The target was a DUF5680 domain-containing protein from Enterobacteriaceae.

Target sequence: MTENLRQLLSFLLKAKQCTYASSGGITNKVSPFNGAKILEYEEGELFYRDLYFGSLQFTGQEVIYQKGNSVWSMSYSGKCSKGVSPEIIYDFLRQALSKSTLEAPFRGPLTLYGDNGLHYTNLYTGNIDFFSGHEQIWQDEVLAYQLYYSGGWID

Starting minibinder sequence: MKQLTREQAERIVARWRRLPGFGIVRIYDDNNSGRLEFVVAHVHGRWRVFVYRDRKTGELVYFLARIN

Co-folded model of the target and the binder:
């Protein structure tokens, strides 16, 4: 792995941890686009943006810029099933996302077990350069949440 | 979590900007017409300053908080 690639991956993990994977954060409300939620992190010449629409059913995109040029992106669509507690599910999702690694920094780990019958999975193909995947959260035998994602480098 | 004045927040962030690993987090939402600018200065591993707009008064409120 080149040093530049390692730097970008470390930045991506830090950006995710500082924005949507952290627990207990305060949400501020400002939007340049109707319906959008935007989370940004910048450090040095690297800039990260996550822009999405919706809450219980949502779609969005993450992008990394280096020196003002877009270099990486991931698009996603997800939903929380009706009849489950979204607060419990999204809290568990944040726990899973906080355990991302440099080897697979898109979403959470391959599997994670939680309290109250919660079970997270993340299955994907490809690597950071070109990938797609599907993450799920089950509560006992009920599919409570799922998200499809894909992305890669931008030239 | 400690509430700061604007001047206190600006002084802290000015010092932090010179440190390695200084970054800025911004979070935007479409919930109302009031703009809230959330500025987080992440000192390498430990602290942030964040800003939000109080929905009732419309004034900016500044905080210093610890990050694990």
């Amino acid at each position: 792995m080149t040093e530049n690639l390692r730097q970008l991956l470390s930045f991506l993990l830090k950006a995710k941890q500082c924005t949507y994977a952290s627990s207990g954060g305060i949400t501020n409300k400002v939007s340049p686009f109707n319906g959008a939620k935007i989370l940004e992190y910048e450090e040095g010449e690297l800039f990260y943006r996550d822009l999405y629409f919706g809450s219980l059913q949502f779609t969005g995109q993450e992008v990394i810029y280096q020196k003002g040029n877009s270099v990486w992106s991931m698009s996603y669509s997800g939903k929380c099933s009706k009849g489950v507690s979204p607060e419990i599910i999204y809290d568990f999702l944040r726990q899973a996302l906080s355990k991302s690694t440099l080897e697979a920094p898109f979403r959470g780990p391959l599997t994670l077990y939680g309290d109250n019958g919660l079970h997270y999975t993340n299955l994907y193909t490809g690597n950071i350069d070109f990938f797609s995947g599907h993450e799920q959260i089950w509560q006992d035998e009920v599919l409570a949440y799922q998200l499809y994602y894909s992305g890669g480098w931008i030239d | 979590m400690k509430q700061l004045t604007r001047e206190q927040a600006e002084r802290i962030v000015a010092r932090w900007r010179r440190l390695p690993g200084f970054g800025i987090v911004r979070i935007y939402d479409d919930n109302n017409s009031g703009r809230l600018e959330f500025v987080v200065a992440h000192v390498h591993g430990r602290w942030r300053v964040f800003v939000y707009r109080d929905r009732k008064t419309g004034e900016l409120v500044y905080f210093l908080a610890r990050i694990n």

All structures and outcomes described here were predicted by computation, and none was verified by measurement.

## Round 1: p.Asn31Asp

Our model estimated that p.Asn31Asp left binding about the same. Asn31, in a binder loop, had no steady contact with the target, and the variant could not be placed reliably. The added negative charge probably had little to disturb, and the starting design remained the current lead.

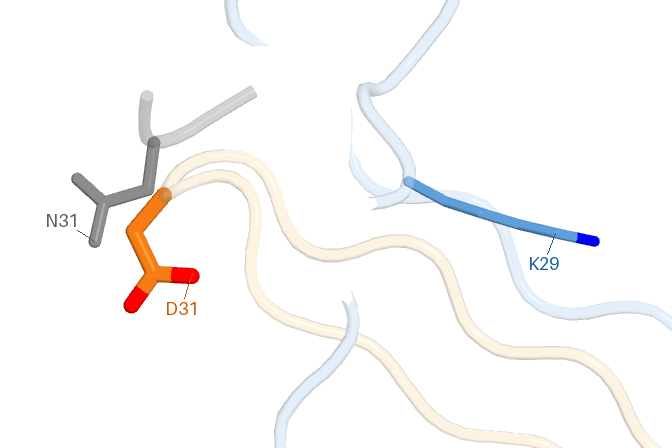
The p.Asn31Asp site near target Lys29, with the old side chain in gray, the new one in orange and the target in blue. Throughout, dashed lines are the polar contacts of just the one model drawn; the text goes by what most predictions agree on, which may be fewer bonds.

## Round 2: p.Asp29Glu

Swapping in p.Asp29Glu was predicted to give an about equally good binder. Asp29, on the binder's first strand, only grazed target Ser31, Ala36 and Lys37. Glutamate offered the same charge with a longer reach, but the variant's placement was too uncertain to reveal any new partner. The mutation was not kept.

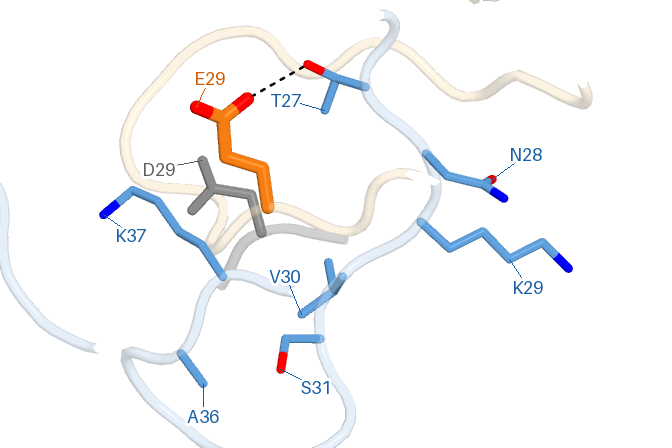
The p.Asp29Glu site with target Ser31, Ala36 and Lys37.

## Round 3: p.Phe50His

In the prediction, p.Phe50His rendered the binder neither more nor less potent. Phe50, on the binder's third strand, had no consistent target contact, and the version with the smaller, more polar ring had no trustworthy bound position. The starting design stayed in place.

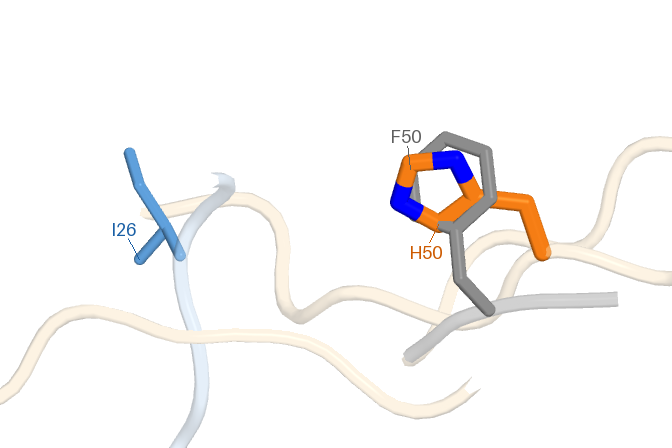
The p.Phe50His site beside target Ile26.

## Round 4: p.Ile27Leu

Our model estimated that p.Ile27Leu greatly boosted binding, and it became the current lead. On the binder's first strand, Ile27 had rested against target Leu39, whereas leucine reached both Leu39 and Ile26 of the target. The binder also shifted: its Val25 met target Cys18, its Tyr28 met target Ser31, and its Asp29 formed a backbone hydrogen bond with target Lys29.

Leucine is the same size as isoleucine but branches one carbon farther from the backbone. That difference in shape may have let the whole strand settle more closely against the target.

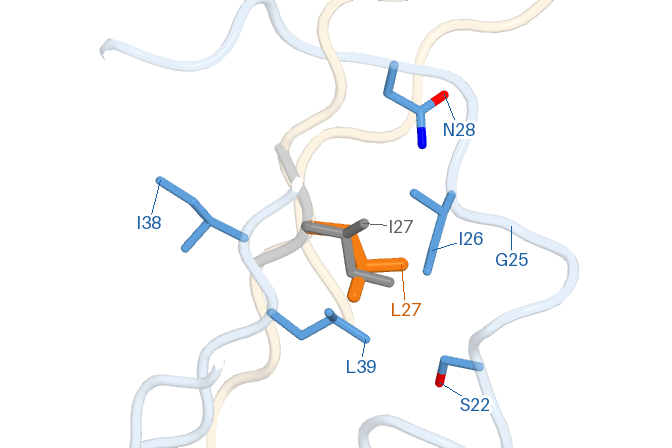
The p.Ile27Leu site with target Ile26, Asn28 and Leu39.

## Round 5: p.Asp30Phe

Introducing p.Asp30Phe was predicted to leave a far weaker binder, so it was discarded. The binder's loop residue Asp30 had lain against target Gly35 and hydrogen-bonded to its backbone. A phenylalanine side chain cannot make that bond and needs more room. Either could explain the loss, although the variant could not be positioned with confidence.

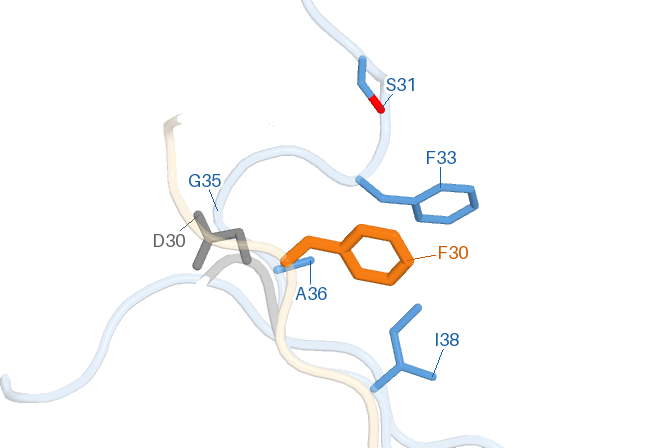
The p.Asp30Phe site with target Phe33, Gly35 and Ala36.

## Round 6: p.Val25Lys

As modelled, p.Val25Lys rendered the binder far less potent, and it was dropped. Val25, on the binder's first strand, had nestled against target Cys18 and Tyr41. No dependable arrangement emerged for the variant, but a long, charged side chain was probably a poor match for this largely nonpolar patch.

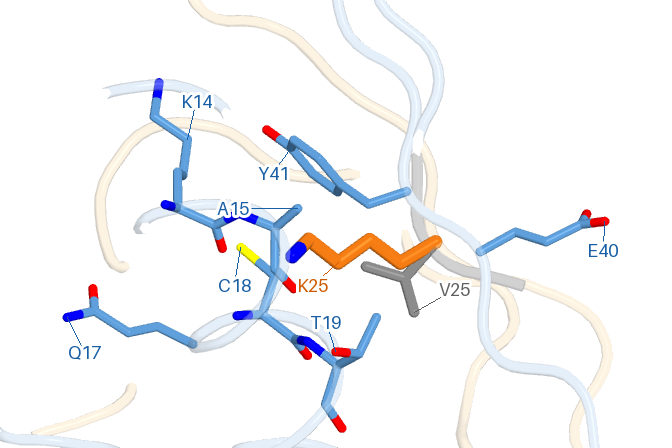
The p.Val25Lys variant laid onto the earlier design's pose, with target Cys18, Thr19 and Tyr41.

## Round 7: p.Phe38His

The model estimated that p.Phe38His improved binding, and it joined p.Ile27Leu in the current lead. Phe38, on the binder's second strand, had only brushed target Thr27, Asn28 and Lys29. His38 made a backbone-to-backbone hydrogen bond with target Thr27. Since that bond did not involve the side chain, the benefit was presumably indirect: a smaller, more polar ring may have let the strand approach this polar loop.

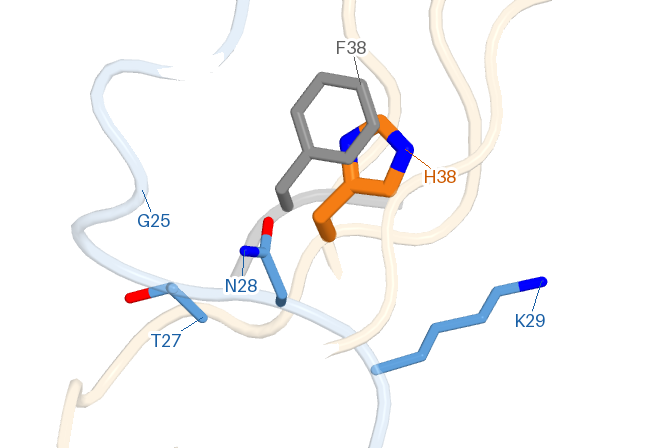
The p.Phe38His site with target Thr27, Asn28 and Lys29.

## Round 8: p.His38Thr

Swapping in p.His38Thr gave a much weaker binder in the prediction, so histidine stayed. Threonine preserved the backbone bond with target Thr27, added a hydrogen bond to that residue's backbone and lay against target Ile26 and Thr27. These contacts did not explain the loss, a reminder that a busier interface need not be a better one.

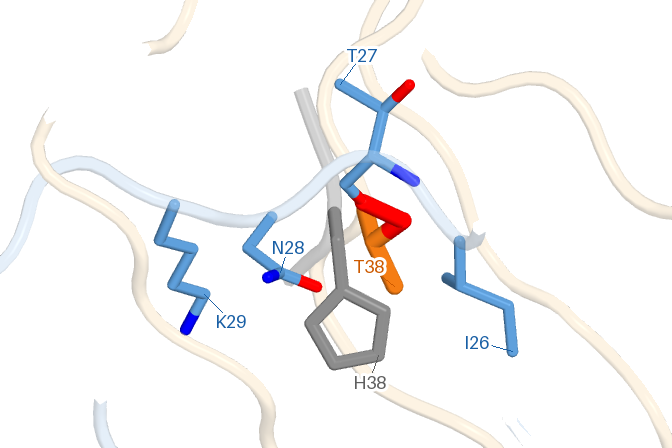
The p.His38Thr site with target Ile26 and Thr27.

## Round 9: p.Leu36Ala

The mutation p.Leu36Ala was computed to render the binder far less potent and was rejected. Leu36, on the binder's second strand, had hydrogen-bonded through its backbone to target Thr27, while alanine merely skimmed target Asn28 and Lys29. Binder His38 also lost its bond to target Thr27, although binder Phe50 gained contact with target Ile26. Leucine's bulk may have held the strand where its backbone could engage the target.

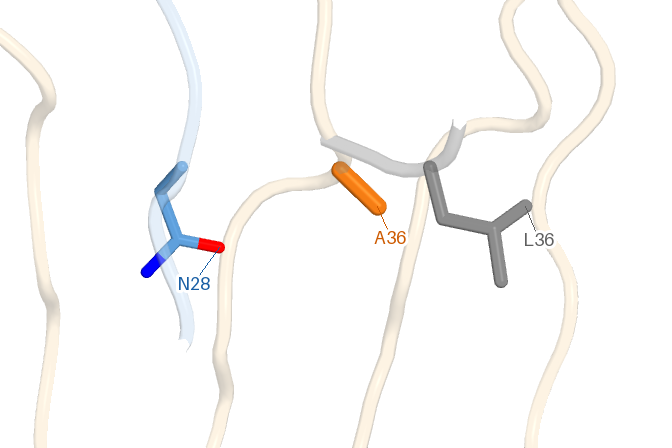
The p.Leu36Ala site near target Asn28, with the old binder laid onto the new pose.

## Round 10: p.His38Asp

Our model estimated that p.His38Asp sharply diminished binding, and the current lead was unchanged. Aspartate touched target Thr27 but lacked the backbone bond that binder His38 had made there. Its charge or its low preference for strands may have contributed. The missing bond could not explain everything at this position, because threonine had kept it and also fared badly.

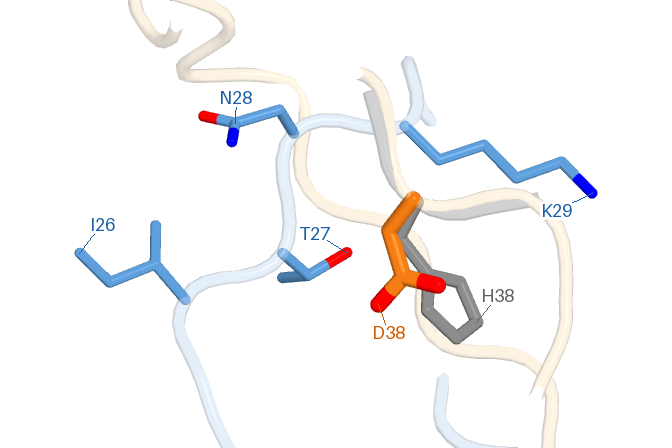
The p.His38Asp site with target Ile26, Thr27, Asn28 and Lys29.

## Round 11: p.Glu37Asp

Introducing p.Glu37Asp was predicted to leave a far weaker binder, so glutamate was retained. Glu37, on the binder's second strand, had lain against target Lys29. The shorter aspartate exchanged that contact for backbone hydrogen bonds with target Thr27 and Asn28, and binder Tyr28 gained a hydrogen bond to target Glu40. With the charge unchanged, glutamate's reach toward the lysine may have mattered, though the contacts did not clearly account for so large a loss.

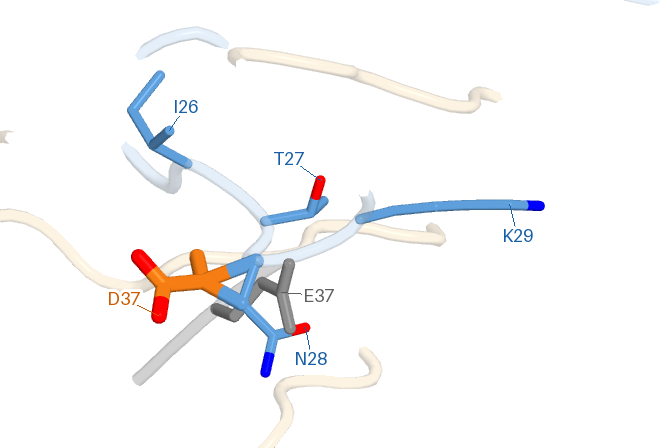
The p.Glu37Asp site with target Thr27, Asn28 and Lys29, with the old binder laid onto the new pose.

## Round 12: p.Tyr28Leu

In the model, p.Tyr28Leu rendered the binder much less potent, and it was set aside. Tyr28, on the binder's first strand, had spread across target Lys29, Ser31, Pro32 and Ile38. Leucine kept only the packing and backbone bond with target Ile38, and binder His38 lost its bond to target Thr27. The broad aromatic ring apparently bridged the target's loop and strand in a way that leucine could not.

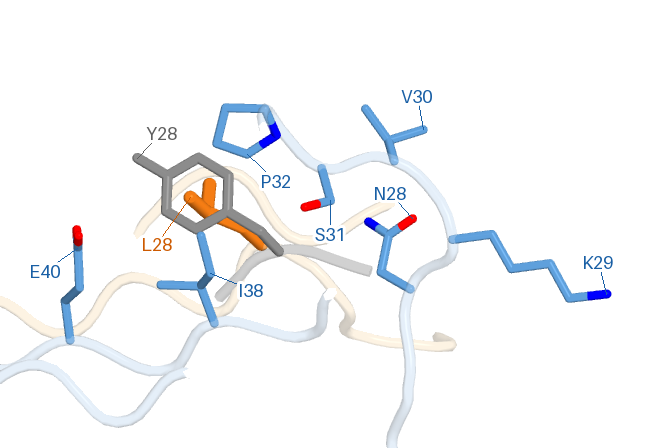
The p.Tyr28Leu site with target Lys29, Ser31, Pro32 and Ile38.

## Round 13: p.Leu36Ser

Our model estimated that p.Leu36Ser greatly reduced binding, so leucine stayed. Serine lost the backbone bond to target Thr27 and found no stable contact of its own. The hydrogen bonds from binder Asp30 to target Gly35 and from binder His38 to target Thr27 also disappeared, while binder Val39 and Phe50 met target Ile26. Alanine and serine had now both fared poorly, suggesting that this position needed a substantial nonpolar side chain.

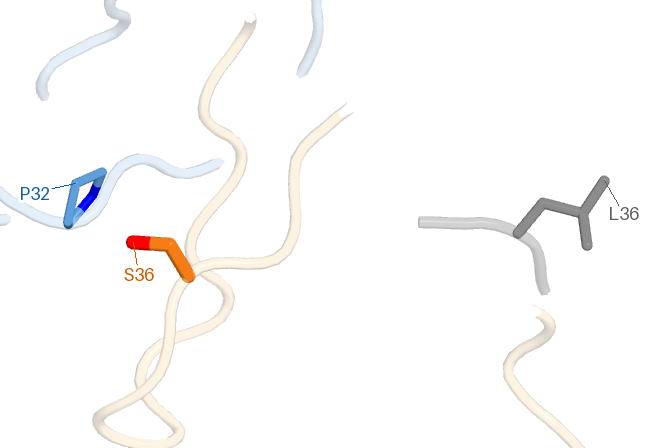
The p.Leu36Ser site near target Pro32, with the old binder laid onto the new pose.

## Round 14: p.Leu27Lys

Swapping in p.Leu27Lys was predicted to give a stronger binder, and the current lead now carried Lys27 and His38. In the preceding lead, binder Leu27 had contacted target Asn28 and Leu39 and shared a backbone bond with target Lys29. Lysine kept all of these, reached target Thr19 and hydrogen-bonded to its backbone. Elsewhere, binder Ser33 gained a bond to target Thr27, and binder Leu36 paired with that residue's backbone and met target Ile26.

Lysine has a hydrocarbon stem and a charged tip. The stem probably stood in for leucine while the tip reached a backbone carbonyl.

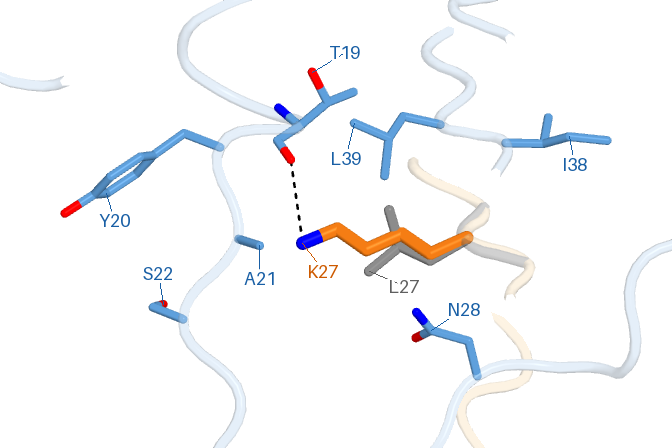
The p.Leu27Lys site with target Thr19, Asn28 and Leu39.

## Round 15: p.His38Glu

As computed, p.His38Glu rendered the binder less potent, and it was not adopted. Glutamate lost the backbone bond with target Thr27 and made only glancing contact with the target loop from Ile26 to Lys29. Binder Asp30 gave up packing against target Asn34 and Gly35, and binder Asn32 lost its bond to target Thr27. New hydrogen bonds from binder Asp30 to target Ser31 and from binder Val39 to target Lys29 evidently did not compensate. Histidine's polar, largely neutral ring seemed to suit this site better than any alternative tried.

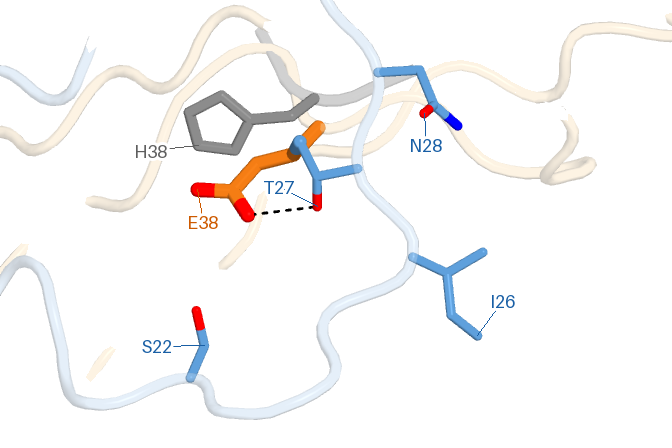
The p.His38Glu site with target Ile26, Thr27 and Asn28.

## Round 16: p.Lys27Ile

The model estimated that p.Lys27Ile, which restored the starting residue, greatly diminished binding, so lysine was kept. Isoleucine retained the contacts with target Asn28 and Lys29 and touched target Ser23, but lost target Thr19 and Leu39. Despite new hydrogen bonds elsewhere, binder Asp30 stopped packing against target Asn34 and Gly35, as did binder Leu36 against target Ile26. Together with round 4, this suggested that branching next to the backbone was unfavorable at binder position 27.

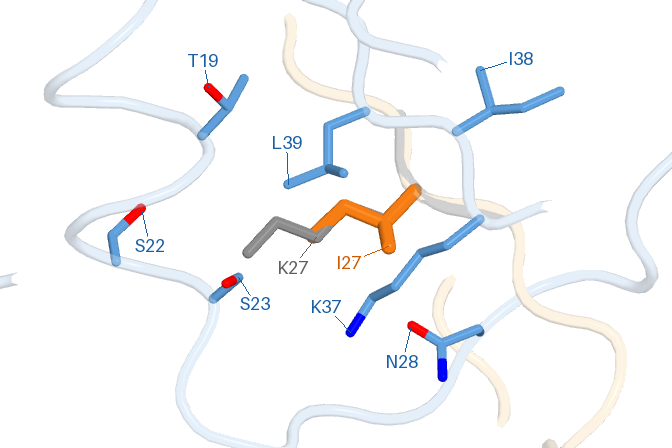
The p.Lys27Ile site with target Thr19, Ser23, Asn28 and Leu39.

## Round 17: p.Asn32Leu

Introducing p.Asn32Leu was expected to leave an about equally good binder, and the current lead stood. The binder's loop residue Asn32 had hydrogen-bonded to target Thr27 and Asn28 and touched target Val30, and leucine kept only the last of these. Binder Asp29 gained a backbone bond with target Ser31, while binder Asp30 and Val39 lost contact with target Asn34 and Lys29, respectively. Asparagine's bonds may have offered little net benefit, as often happens when water can supply similar ones.

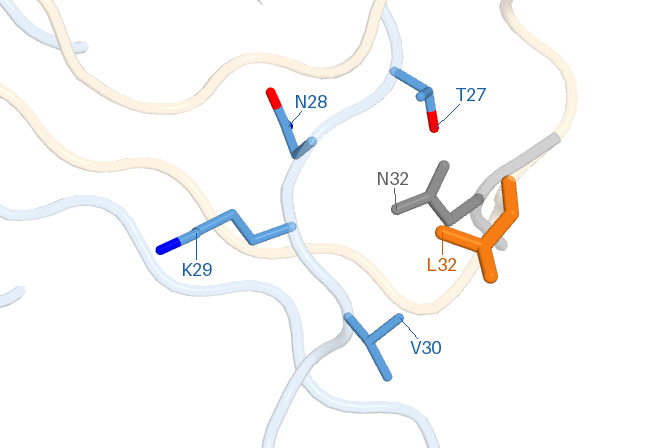
The p.Asn32Leu site with target Thr27, Asn28 and Val30.

## Round 18: p.Gly34Thr

The mutation p.Gly34Thr was predicted to render the binder less potent and was dropped. Gly34, in the binder's loop, had scarcely reached target Thr27, whereas threonine hydrogen-bonded to it. However, binder Asp30 lost its packing with target Asn34 and Gly35, and binder Asn32 lost its bond to target Asn28. Glycine allows backbone angles that threonine resists, so the new bond may have come at the expense of the loop's shape.

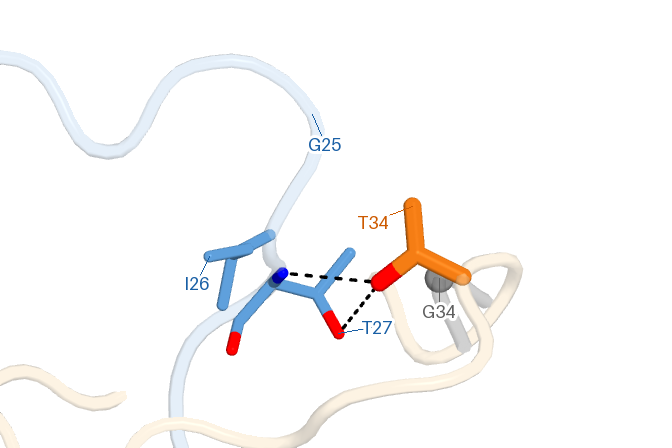
The p.Gly34Thr site with target Gly25, Ile26 and Thr27.

## Round 19: p.Val25Phe

Our model estimated that p.Val25Phe weakened binding, so valine was retained. Phenylalanine still touched target Cys18 but traded target Tyr41 for Thr19 and Leu39. Packing was also lost between binder Lys27 and target Thr19, binder Tyr28 and target Pro32, and binder Asp30 and target Asn34. The ring probably crowded its neighbors. Taken with round 6, this pointed to a site suited to a small nonpolar residue.

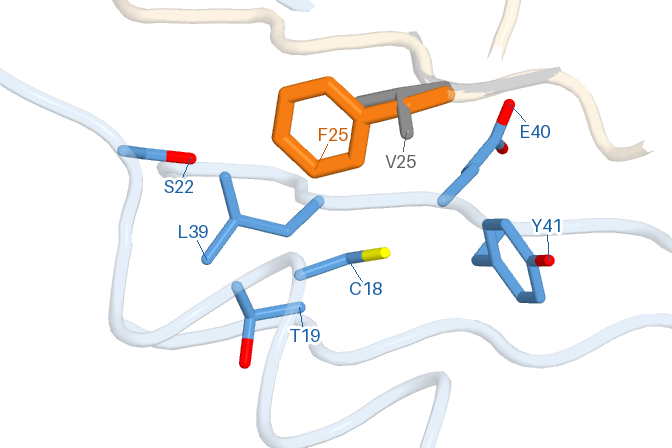
The p.Val25Phe site with target Cys18, Thr19, Leu39 and Tyr41.

## The resulting design and its lessons

The best design was the lead from round 14, which differed from the start by p.Ile27Lys + p.Phe38His. It was predicted to bind far better than the starting design, and its interface was modelled with confidence.

Final sequence: MKQLTREQAERIVARWRRLPGFGIVRKYDDNNSGRLEHVVAHVHGRWRVFVYRDRKTGELVYFLARIN

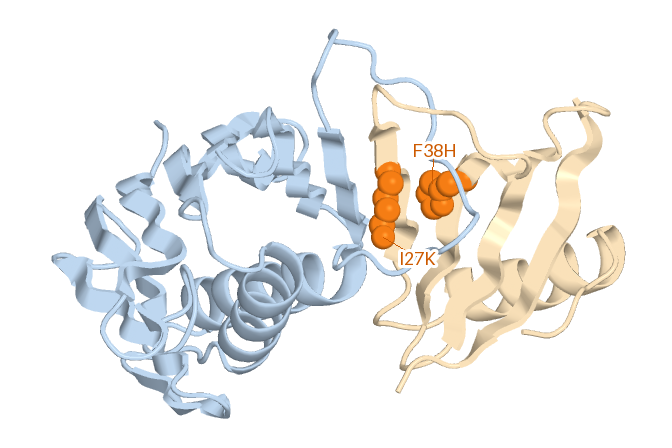
The whole final complex, with the target in pale blue, the binder in pale orange and the side chains of p.Ile27Lys + p.Phe38His as orange spheres.

The predictions favored a binder whose first strand paired with a target strand, through backbone bonds from binder Ile24, Arg26 and Tyr28 to target Glu42, Glu40 and Ile38, respectively. Binder Arg26 also formed a salt bridge with target Glu42, although no mutation tested its value. Along this binder strand, the preferred side chains were a compact valine at position 25 against target Cys18 and Tyr41, a long, unbranched lysine at 27 spanning target Leu39 and Thr19, and a broad tyrosine at 28 reaching the target's loop.

The binder's own loop and second strand held that target loop. Here the predictions favored binder Asp30 for bonding to target Gly35, a flexible glycine at binder position 34, and a second strand with bulky Leu36, long Glu37 and the polar ring of His38 facing target Ile26 to Lys29. Binder position 32 tolerated leucine, while the neutral results at 29, 31 and 50 came from uncertain structures and taught less.

The binder changes to avoid, according to the predictions, were a large or charged residue at 25, isoleucine at 27, phenylalanine at 30, threonine at 34, smaller side chains at 28, 36 or 37, and threonine or an acid at 38. Extra hydrogen bonds alone did not reliably improve predicted binding, especially when existing packing was lost along the way.